# Side-chain recognition between a nanobody and a DUF1476 protein

The nanobody in this study covers a largely helical surface on a DUF1476 domain-containing protein from Magnetospirillum. The patch is mostly polar, with aspartates, arginines and histidines beside a leucine and a tyrosine. It offers charges to pair with, as well as rings and aliphatic stretches to lie against.

Target sequence: MLFDRKRKSGDGDGEAALEPHLKSQRNRMAGMWAAELLGLIGQAAHDYAHDVVHSHESSHDDDEPVIRRLAHDLKGKVSAHEVREKLAHLLHEARRQLKHQAKDPE

Starting nanobody: EVQLVESGGGLVQPGGSLRLSCAASGFLIQYFGMSWVRQAPGKGLEWIGRIDHSGDTDYNPSLKSLVTISRDNSKNTLYLQMNSLRAEDTATYYCARNIGYTYRMIYWGQGTTVTVSS

Computed backbone of the complex, before any changes:
């Protein structure tokens, strides 16, 4: 029974493969957060969050379009600085969620 | 339910101007990108331009000098101003909501018909 089989590939390859899904998950969570602050509920909230995710799809790895959208929509509620900090927090949370799903795929 | 209703079409003389309206319901236009598209009889769809969530506009280069897109968020209404109209501008005009920052469109109105008599 061989329990000590090491992988040759670096850990960075695994995280690089998750990067596109990571930002999509983060942006979905950010969209729902923003929708709540805007008073959107139910389908309207999901509609808005879905549209926020598509902002990421059009902009490669550049977060500025998403930040600019959210800061504009949330004007008077949160600042652009607060949006950046929220996205940073949500990125960490999204990474945790995706790693859980990958380890327990069912 | 998302709905878009265009209005303001009709018969107009060449060289004239016309302003089309697109009343939206089921969502707030200020949070989404919106486009205008037209279809001349027997022809394909032609994208005219869009306005994004921040109010920035982007136009089909061939139409840029003839059209202006604007909105009134308090009335949840999108506008298309057309100037110097010609017979070739005869078409059904549609408004649509974009998907994200893309040019892809998901919800469409039923259209309003503009006829330029020559």
């Amino acid at each position: 029974m061989l329990f000590d089989r090491k992988r040759k590939s670096g850990d960075g390859d695994g995280e690089a493969a998750l990067e596109p899904h990571l930002k999509s998950q983060r942006n979905r969570m950010a969209g729902m957060w923003a929708a709540e602050l805007l008073g959107l509920i139910g389908q309207a909230a999901h509609d808005y969050a879905h549209d926020v995710v598509h902002s990421h799809e059009s902009s490669h790895d550049d977060d500025e379009p998403v930040i600019r959208r959210l800061a504009h929509d949330l004007k008077g509620k949160v600042s652009a600085h607060e949006v950046r900090e929220k996205l940073a927090h949500l990125l960490h949370e999204a990474r945790r969620q995706l790693k859980h799903q990958a380890k327990d795929p069912e | 339910e998302v709905q878009l209703v265009e209005s303001g079409g009709g018969l107009v003389q060449p060289g004239g101007s016309l302003r089309l309206s697109c009343a939206a319901s089921g969502f707030l236009i200020q949070y989404f990108g919106m486009s205008w598209v037209r279809q001349a009889p027997g022809k394909g769809l032609e994208w005219i331009g869009r306005i994004d969530h921040s109010g920035d506009t982007d136009y089909n280069p061939s139409l840029k000098s003839l059209v202006t897109i604007s909105r009134d968020n308090s009335k949840n209404t999108l506008y298309l101003q057309m100037n110097s109209l010609r017979a070739e501008d005869t078409a059904t005009y549609y408004c649509a909501r974009n998907i994200g920052y893309t040019y892809r469109m998901i919800y469409w109105g039923q259209g309003t018909t503009v006829t330029v008599s020559s």

All structures and binding changes described here are computed rather than measured, and rest on how a structure prediction model rates each variant's interface.

In the starting nanobody, Tyr31 of CDR1 lies against target Leu38, Tyr48 and Asp73, and Phe32 against target Asp51. In CDR2, His53 and Ser54 meet target His72. CDR3 contributes Arg97, Ile99, Gly100 and Tyr101. Each mutant is made from, and compared with, the best design so far, called the reference.

## His53 to Trp and Arg97 to Leu

Changing His53 to Trp in CDR2 and Arg97 to Leu in CDR3 reduces predicted binding. In the reference, His53 rests on target Arg69 and His72, while Arg97 forms a salt bridge with target Asp47. Leucine cannot keep that charge pair, and tryptophan needs more room than histidine. The mutant has no reliable placement, and either substitution could be responsible.

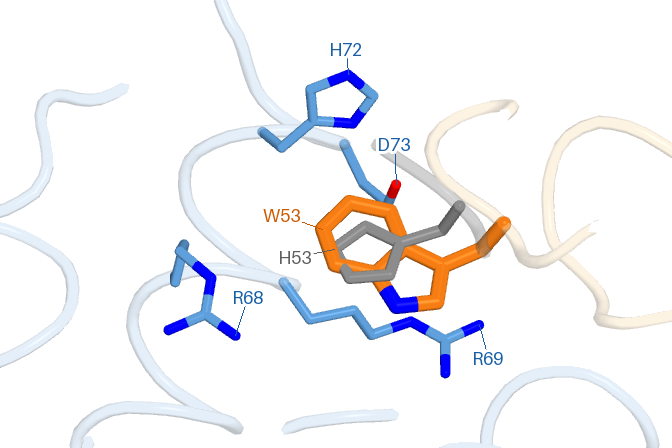
His53 to Trp is shown with the old side chain gray, the new one orange, and target Arg68, Arg69, His72 and Asp73 blue. Throughout, dashed lines are the polar contacts of just the one model drawn; the discussion ignores those that don't recur across predictions.

## Tyr31 to Arg and Ser54 to Glu

Together, Tyr31 to Arg and Ser54 to Glu are predicted to impair binding. Tyr31 contacts target Leu38, Tyr48 and Asp73, and its backbone hydrogen-bonds to target Arg69; Ser54 touches target His72. Both replacements are long and charged, and arginine may suit the leucine and tyrosine poorly. The modelled complex is too uncertain to show new contacts.

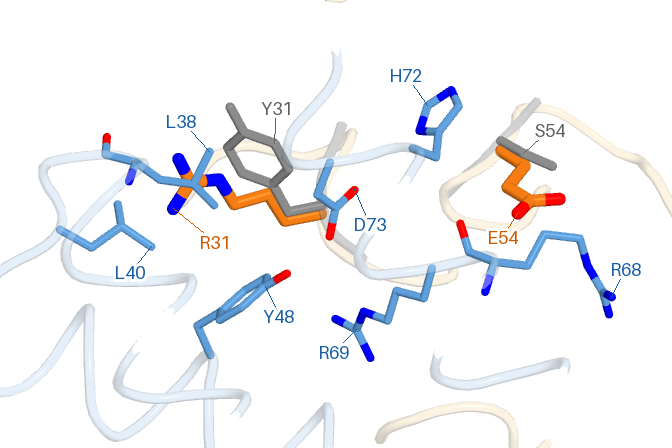
Tyr31 to Arg and Ser54 to Glu are overlaid on the reference pose near target Leu38, Tyr48, His72 and Asp73.

## Tyr31 to Leu and His53 to Glu

Computed binding goes down with Tyr31 to Leu and His53 to Glu. Leucine stays hydrophobic but lacks the flat ring that met target Leu38 and Tyr48. Glutamate might in principle pair with target Arg69, yet it also removes the ring beside target His72. No dependable arrangement emerges, and the two effects cannot be separated.

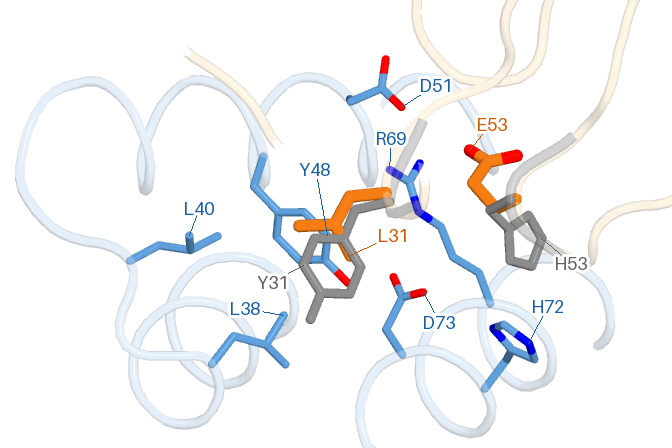
Tyr31 to Leu and His53 to Glu are laid onto the reference pose beside target Leu38, Tyr48, Arg69 and His72.

## Tyr31 to Glu

On its own, Tyr31 to Glu is predicted to destabilize the complex. The nanobody's position becomes uncertain, but here the loss belongs to one substitution. A carboxylate probably makes a poor partner for target Leu38 and Tyr48, and target Asp73 may repel it.

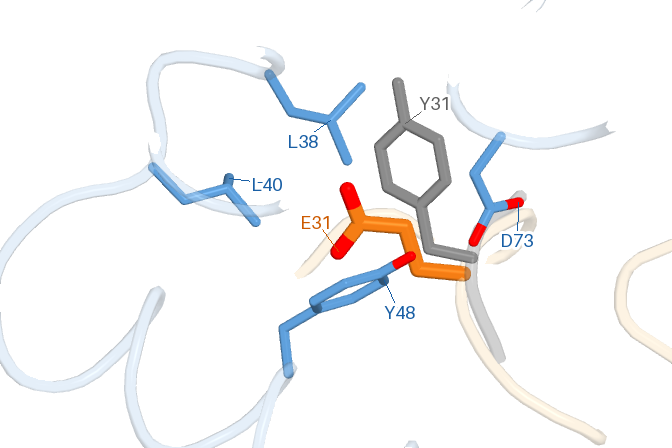
Tyr31 to Glu is superimposed on the reference pose among target Leu38, Leu40, Tyr48 and Asp73.

## Tyr101 to Asp and Thr102 to Ile

The CDR3 substitutions Tyr101 to Asp and Thr102 to Ile lower predicted binding. Tyr101 lies against target Pro65 and Arg69 and hydrogen-bonds to the proline's backbone, whereas Thr102 has no consistent partner. Losing the ring may matter, as may making its neighbour hydrophobic. Without a trustworthy model of the mutant, neither can be singled out.

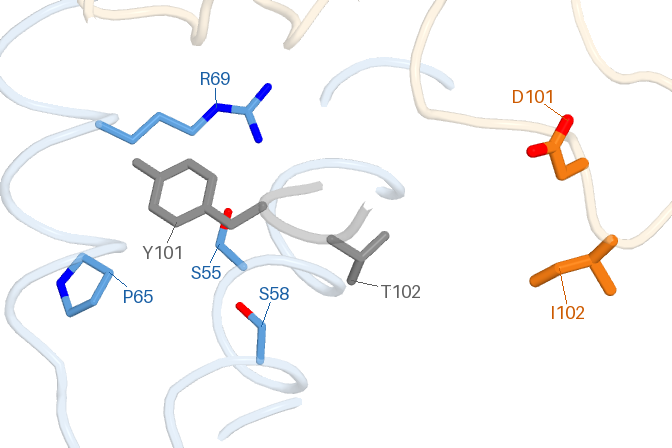
Tyr101 to Asp and Thr102 to Ile appear on the reference pose with target Ser55, Ser58, Pro65 and Arg69.

## His53 to Tyr

With His53 to Tyr, predicted binding is greatly improved. Tyrosine keeps the histidine's contacts with target Arg69 and His72 and also reaches target Arg68. Its longer aromatic side chain plausibly covers the arginine and histidine surfaces more fully. The Arg68 contact does not persist in later models, so it may be secondary. This mutant becomes the reference.

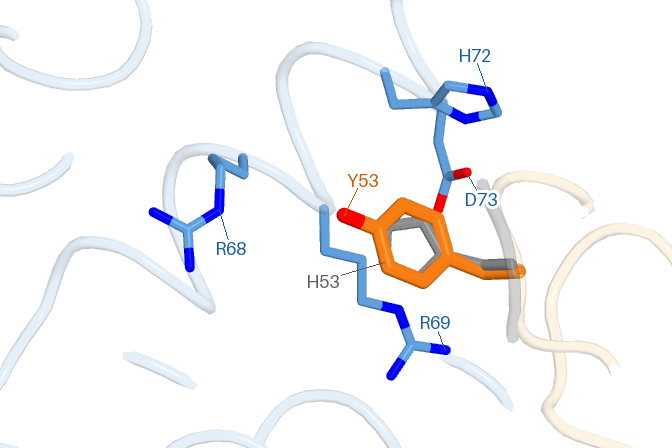
His53 to Tyr is shown beside target Arg68, Arg69, His72 and Asp73.

## Ile99 to Leu and Tyr101 to His

Combining Ile99 to Leu with Tyr101 to His is predicted to improve binding. Leucine rests on target His54, as its isomer did. His101 keeps contact with target Ser55 and Pro65 but gives up Arg69 and the hydrogen bond to Pro65. In exchange it meets target Glu57 and forms a backbone-to-backbone hydrogen bond with target His54. The loop may sit better through either change, and both are carried forward.

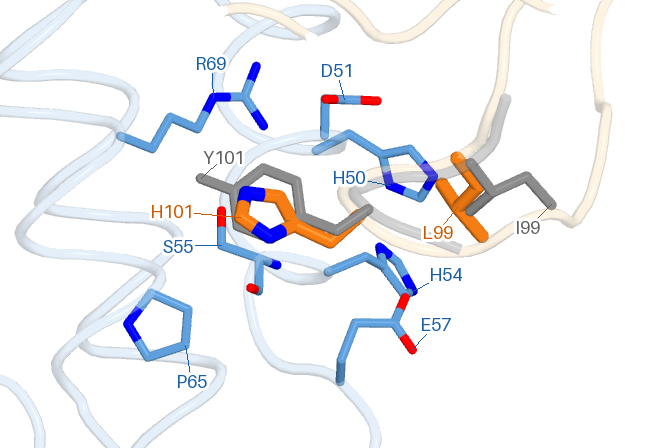
Ile99 to Leu and Tyr101 to His are shown with target His54, Ser55, Glu57 and Pro65.

## Tyr53 to Trp and Ser54 to Lys

Tyr53 to Trp with Ser54 to Lys sends computed binding sharply down. Both original residues touch target His72, and Tyr53 also lies on target Arg69. The mutant cannot be placed with confidence. An indole may be too bulky here, or lysine's positive charge may be unwelcome near the target's arginines.

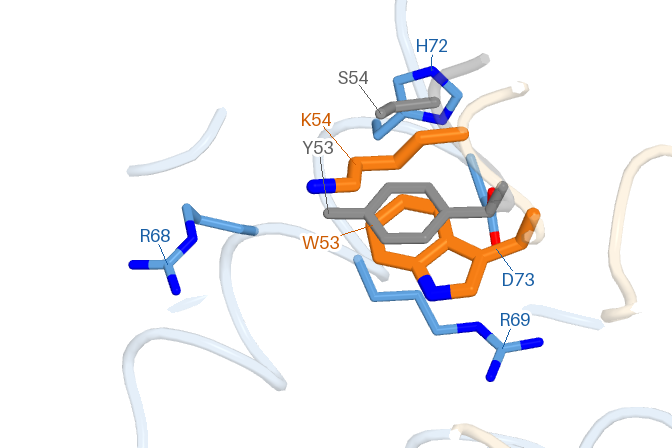
Tyr53 to Trp and Ser54 to Lys are drawn near target Arg68, Arg69, His72 and Asp73.

## Phe32 to Tyr and His101 to Asn

The mutant carrying Phe32 to Tyr and His101 to Asn has much lower predicted binding. Phe32 lies against target Asp51, where an added hydroxyl may lack room. Asparagine could retain the backbone bond to target His54, but lacks the ring that met target Ser55, Glu57 and Pro65. The predicted geometry is too doubtful to test either idea.

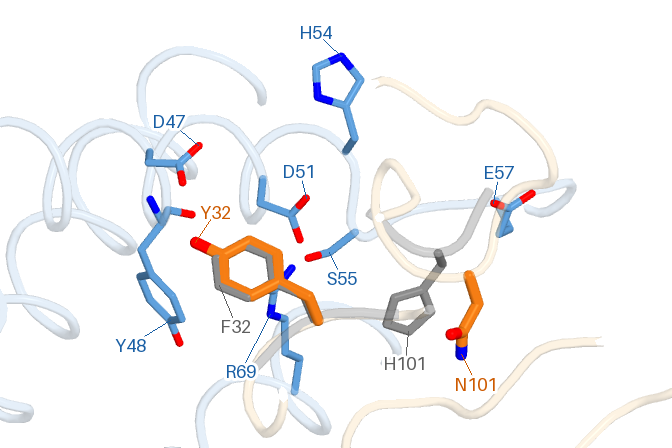
Phe32 to Tyr and His101 to Asn are overlaid on the reference pose near target Tyr48, Asp51, His54, Ser55 and Glu57.

## Phe27 to Leu and Tyr53 to Met

Phe27 to Leu and Tyr53 to Met are together predicted to destabilize the complex severely. Phe27, in CDR1, only grazes target Asp47, while Tyr53 covers target Arg69 and His72. Trading the rigid tyrosine ring for a flexible chain seems the likelier cause, although the mutant yields no reliable contacts to confirm this.

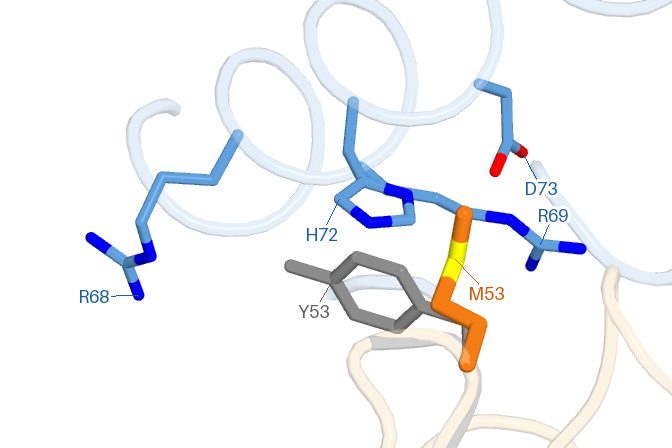
Tyr53 to Met is laid onto the reference pose beside target Arg68, Arg69, His72 and Asp73.

## Gly100 to Pro

Predicted binding falls steeply on changing Gly100 to Pro. The glycine backbone hydrogen-bonds to target Asp51. Proline has no amide hydrogen to donate and restricts backbone angles, so it probably disrupts this bond or the shape of CDR3. The nanobody no longer has a well-defined position on the target.

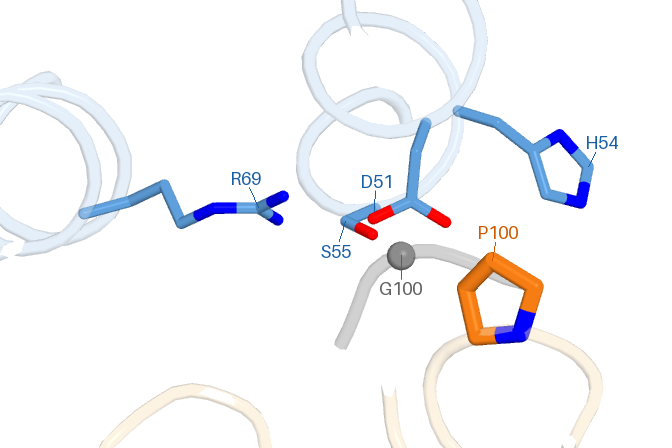
Gly100 to Pro is shown with target Asp51, His54, Ser55 and Arg69.

## His101 to Lys

His101 to Lys is predicted to impair binding. Lysine preserves the backbone bond to target His54 and the contact with Ser55, but loses target Glu57 and Pro65. Despite their opposite charges, it forms no salt bridge with the glutamate. Its positive charge may instead sit poorly near target Arg69.

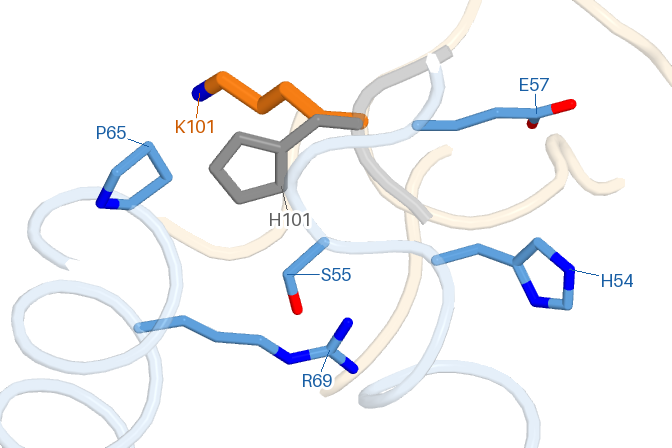
His101 to Lys is drawn among target His54, Ser55, Glu57, Pro65 and Arg69.

## Gly100 to Ala and Thr102 to Val

A large drop in computed binding follows Gly100 to Ala and Thr102 to Val. In the current reference, their backbones hydrogen-bond to target Asp51 and Glu57, respectively. Both replacements could make such bonds, yet no convincing complex is obtained. Even a methyl group may crowd position 100, though loss of the threonine hydroxyl could also contribute.

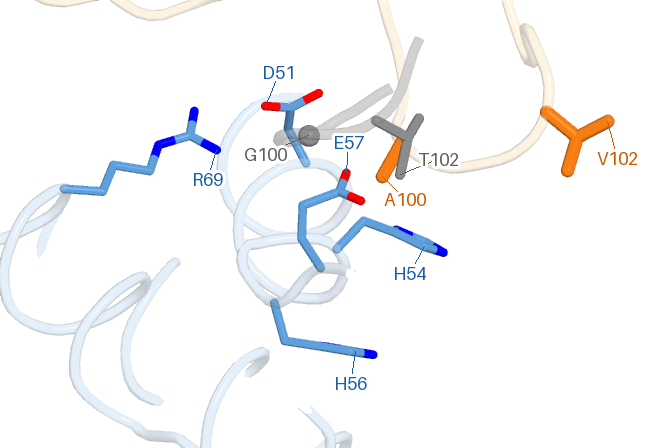
Gly100 to Ala and Thr102 to Val are superimposed on the reference pose with target Asp51, His54, His56 and Glu57.

## Ser54 to Asp and His101 to Asp

Ser54 to Asp and His101 to Asp are jointly predicted to stabilize the complex. Asp54 touches target His72, as serine did. Asp101 keeps only target Ser55, losing Glu57, Pro65 and the backbone bond to His54. These contacts do not explain the gain, although longer-range attraction to target Arg68 and Arg69 might. Both substitutions enter the reference. Asp101 fared differently alongside Ile102 in the starting design, so its partner substitution or the background matters.

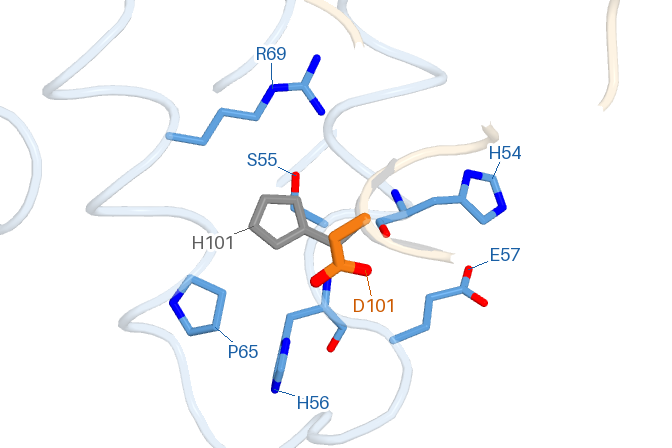
His101 to Asp is shown with target His54, Ser55, Glu57, Pro65 and Arg69.

## Tyr53 to His and Asp54 to Thr

With Tyr53 to His and Asp54 to Thr, predicted binding is greatly reduced. His53 still meets target Arg69 and His72 and adds a hydrogen bond to target Asp73; Thr54 stays on target His72. Elsewhere, nanobody Leu99 gains target Asp51 and Ser55, while nanobody Asp101 loses that serine. The added contacts evidently do not compensate. The earlier single substitution at position 53 points to the lost tyrosine, but removing the neighbouring charge may matter too.

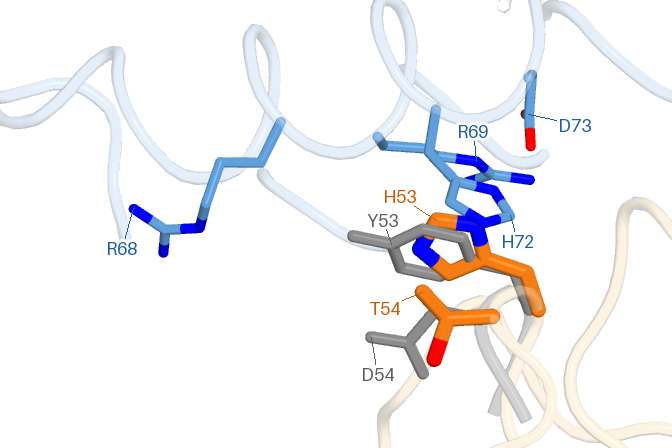
Tyr53 to His and Asp54 to Thr are drawn beside target Arg68, Arg69, His72 and Asp73.

## Phe27 to Met

Phe27 to Met leaves predicted binding essentially unchanged. Phenylalanine makes only glancing contact with target Asp47, and methionine has no persistent partner, which suggests a position at the rim of the interface. The reference keeps Phe27.

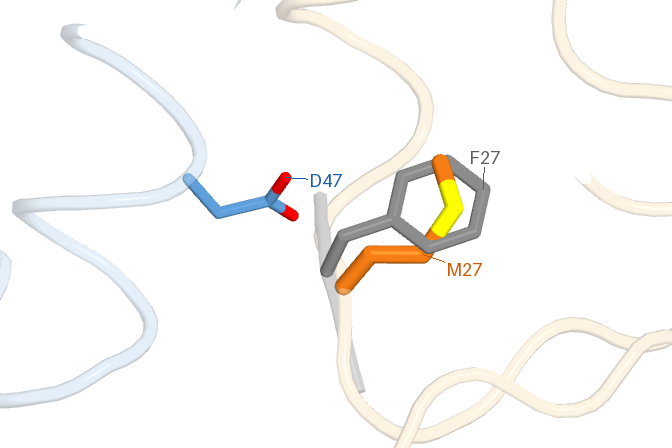
Phe27 to Met is shown with target Asp47.

## Arg97 to His

Computed binding drops markedly with Arg97 to His. Arginine's long, positive side chain forms the salt bridge to target Asp47. Histidine is shorter and mostly uncharged at neutral pH, so it probably cannot sustain the pair. The mutant's placement is uncertain, but this reading also fits the earlier mutant containing Leu97.

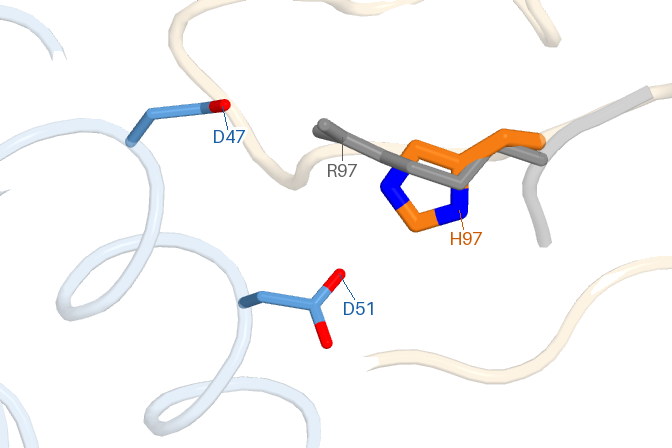
Arg97 to His is overlaid on the reference pose near target Asp47 and Asp51.

## Phe32 to Lys and Tyr53 to Gln

Phe32 to Lys combined with Tyr53 to Gln is predicted to impair binding severely. In the reference, Phe32 lies on target Tyr48 and Asp51, and Tyr53 on target Arg69 and His72. Flexible polar chains probably replace these rings poorly, even with an aspartate available to the lysine. No secure binding mode is found, and each substitution's share is unknown.

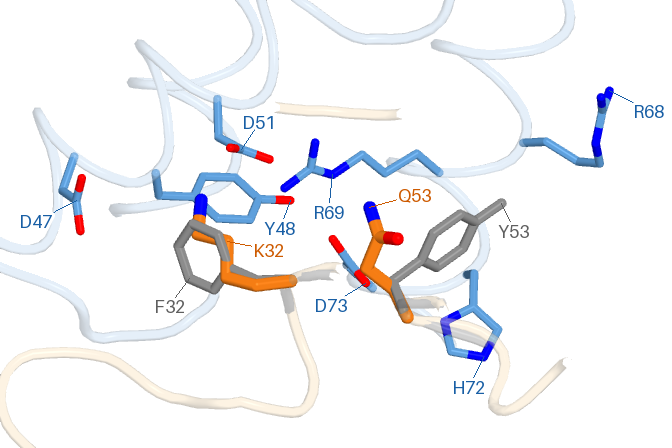
Phe32 to Lys and Tyr53 to Gln appear on the reference pose with target Tyr48, Asp51, Arg69 and His72.

## The resulting nanobody and the target's preferences

The best design of the series carries His53 to Tyr, Ser54 to Asp, Ile99 to Leu and Tyr101 to Asp. Its predicted binding is far better than that of the start, and its interface is modelled with confidence.

Final nanobody: EVQLVESGGGLVQPGGSLRLSCAASGFLIQYFGMSWVRQAPGKGLEWIGRIDYDGDTDYNPSLKSLVTISRDNSKNTLYLQMNSLRAEDTATYYCARNLGDTYRMIYWGQGTTVTVSS

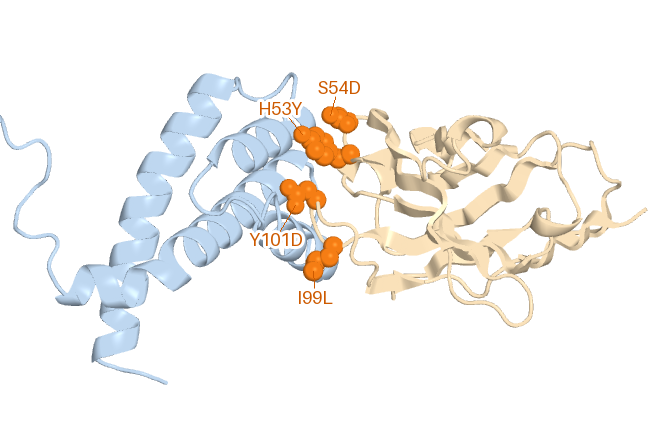
The whole final complex shows the target in pale blue, the nanobody in pale orange, and side chains that differ from the start as orange spheres.

The predictions favor aromatic rings laid against this polar surface. The clearest case is tyrosine at nanobody position 53, over target Arg69 and His72. Tyr31 suits the patch around target Leu38 and Tyr48, and Phe32 appears to suit target Tyr48 and Asp51, although it is changed only in double mutants.

In CDR3, they favor arginine at 97 to pair with target Asp47, an aliphatic residue at 99 against target His54, and glycine at 100, whose backbone bonds to target Asp51. Aspartates at nanobody positions 54 and 101 are favored as a pair, while position 27 accepts either phenylalanine or methionine.

The predictions argue against glutamate at nanobody position 31, histidine at 53 or 97, proline at 100 and lysine at 101. Less directly, they disfavor tryptophan or flexible chains at 53, lysine at 54 and alanine at 100. Overall, they appear to reward suitable shape and charge at these positions more than the mere addition of contacts.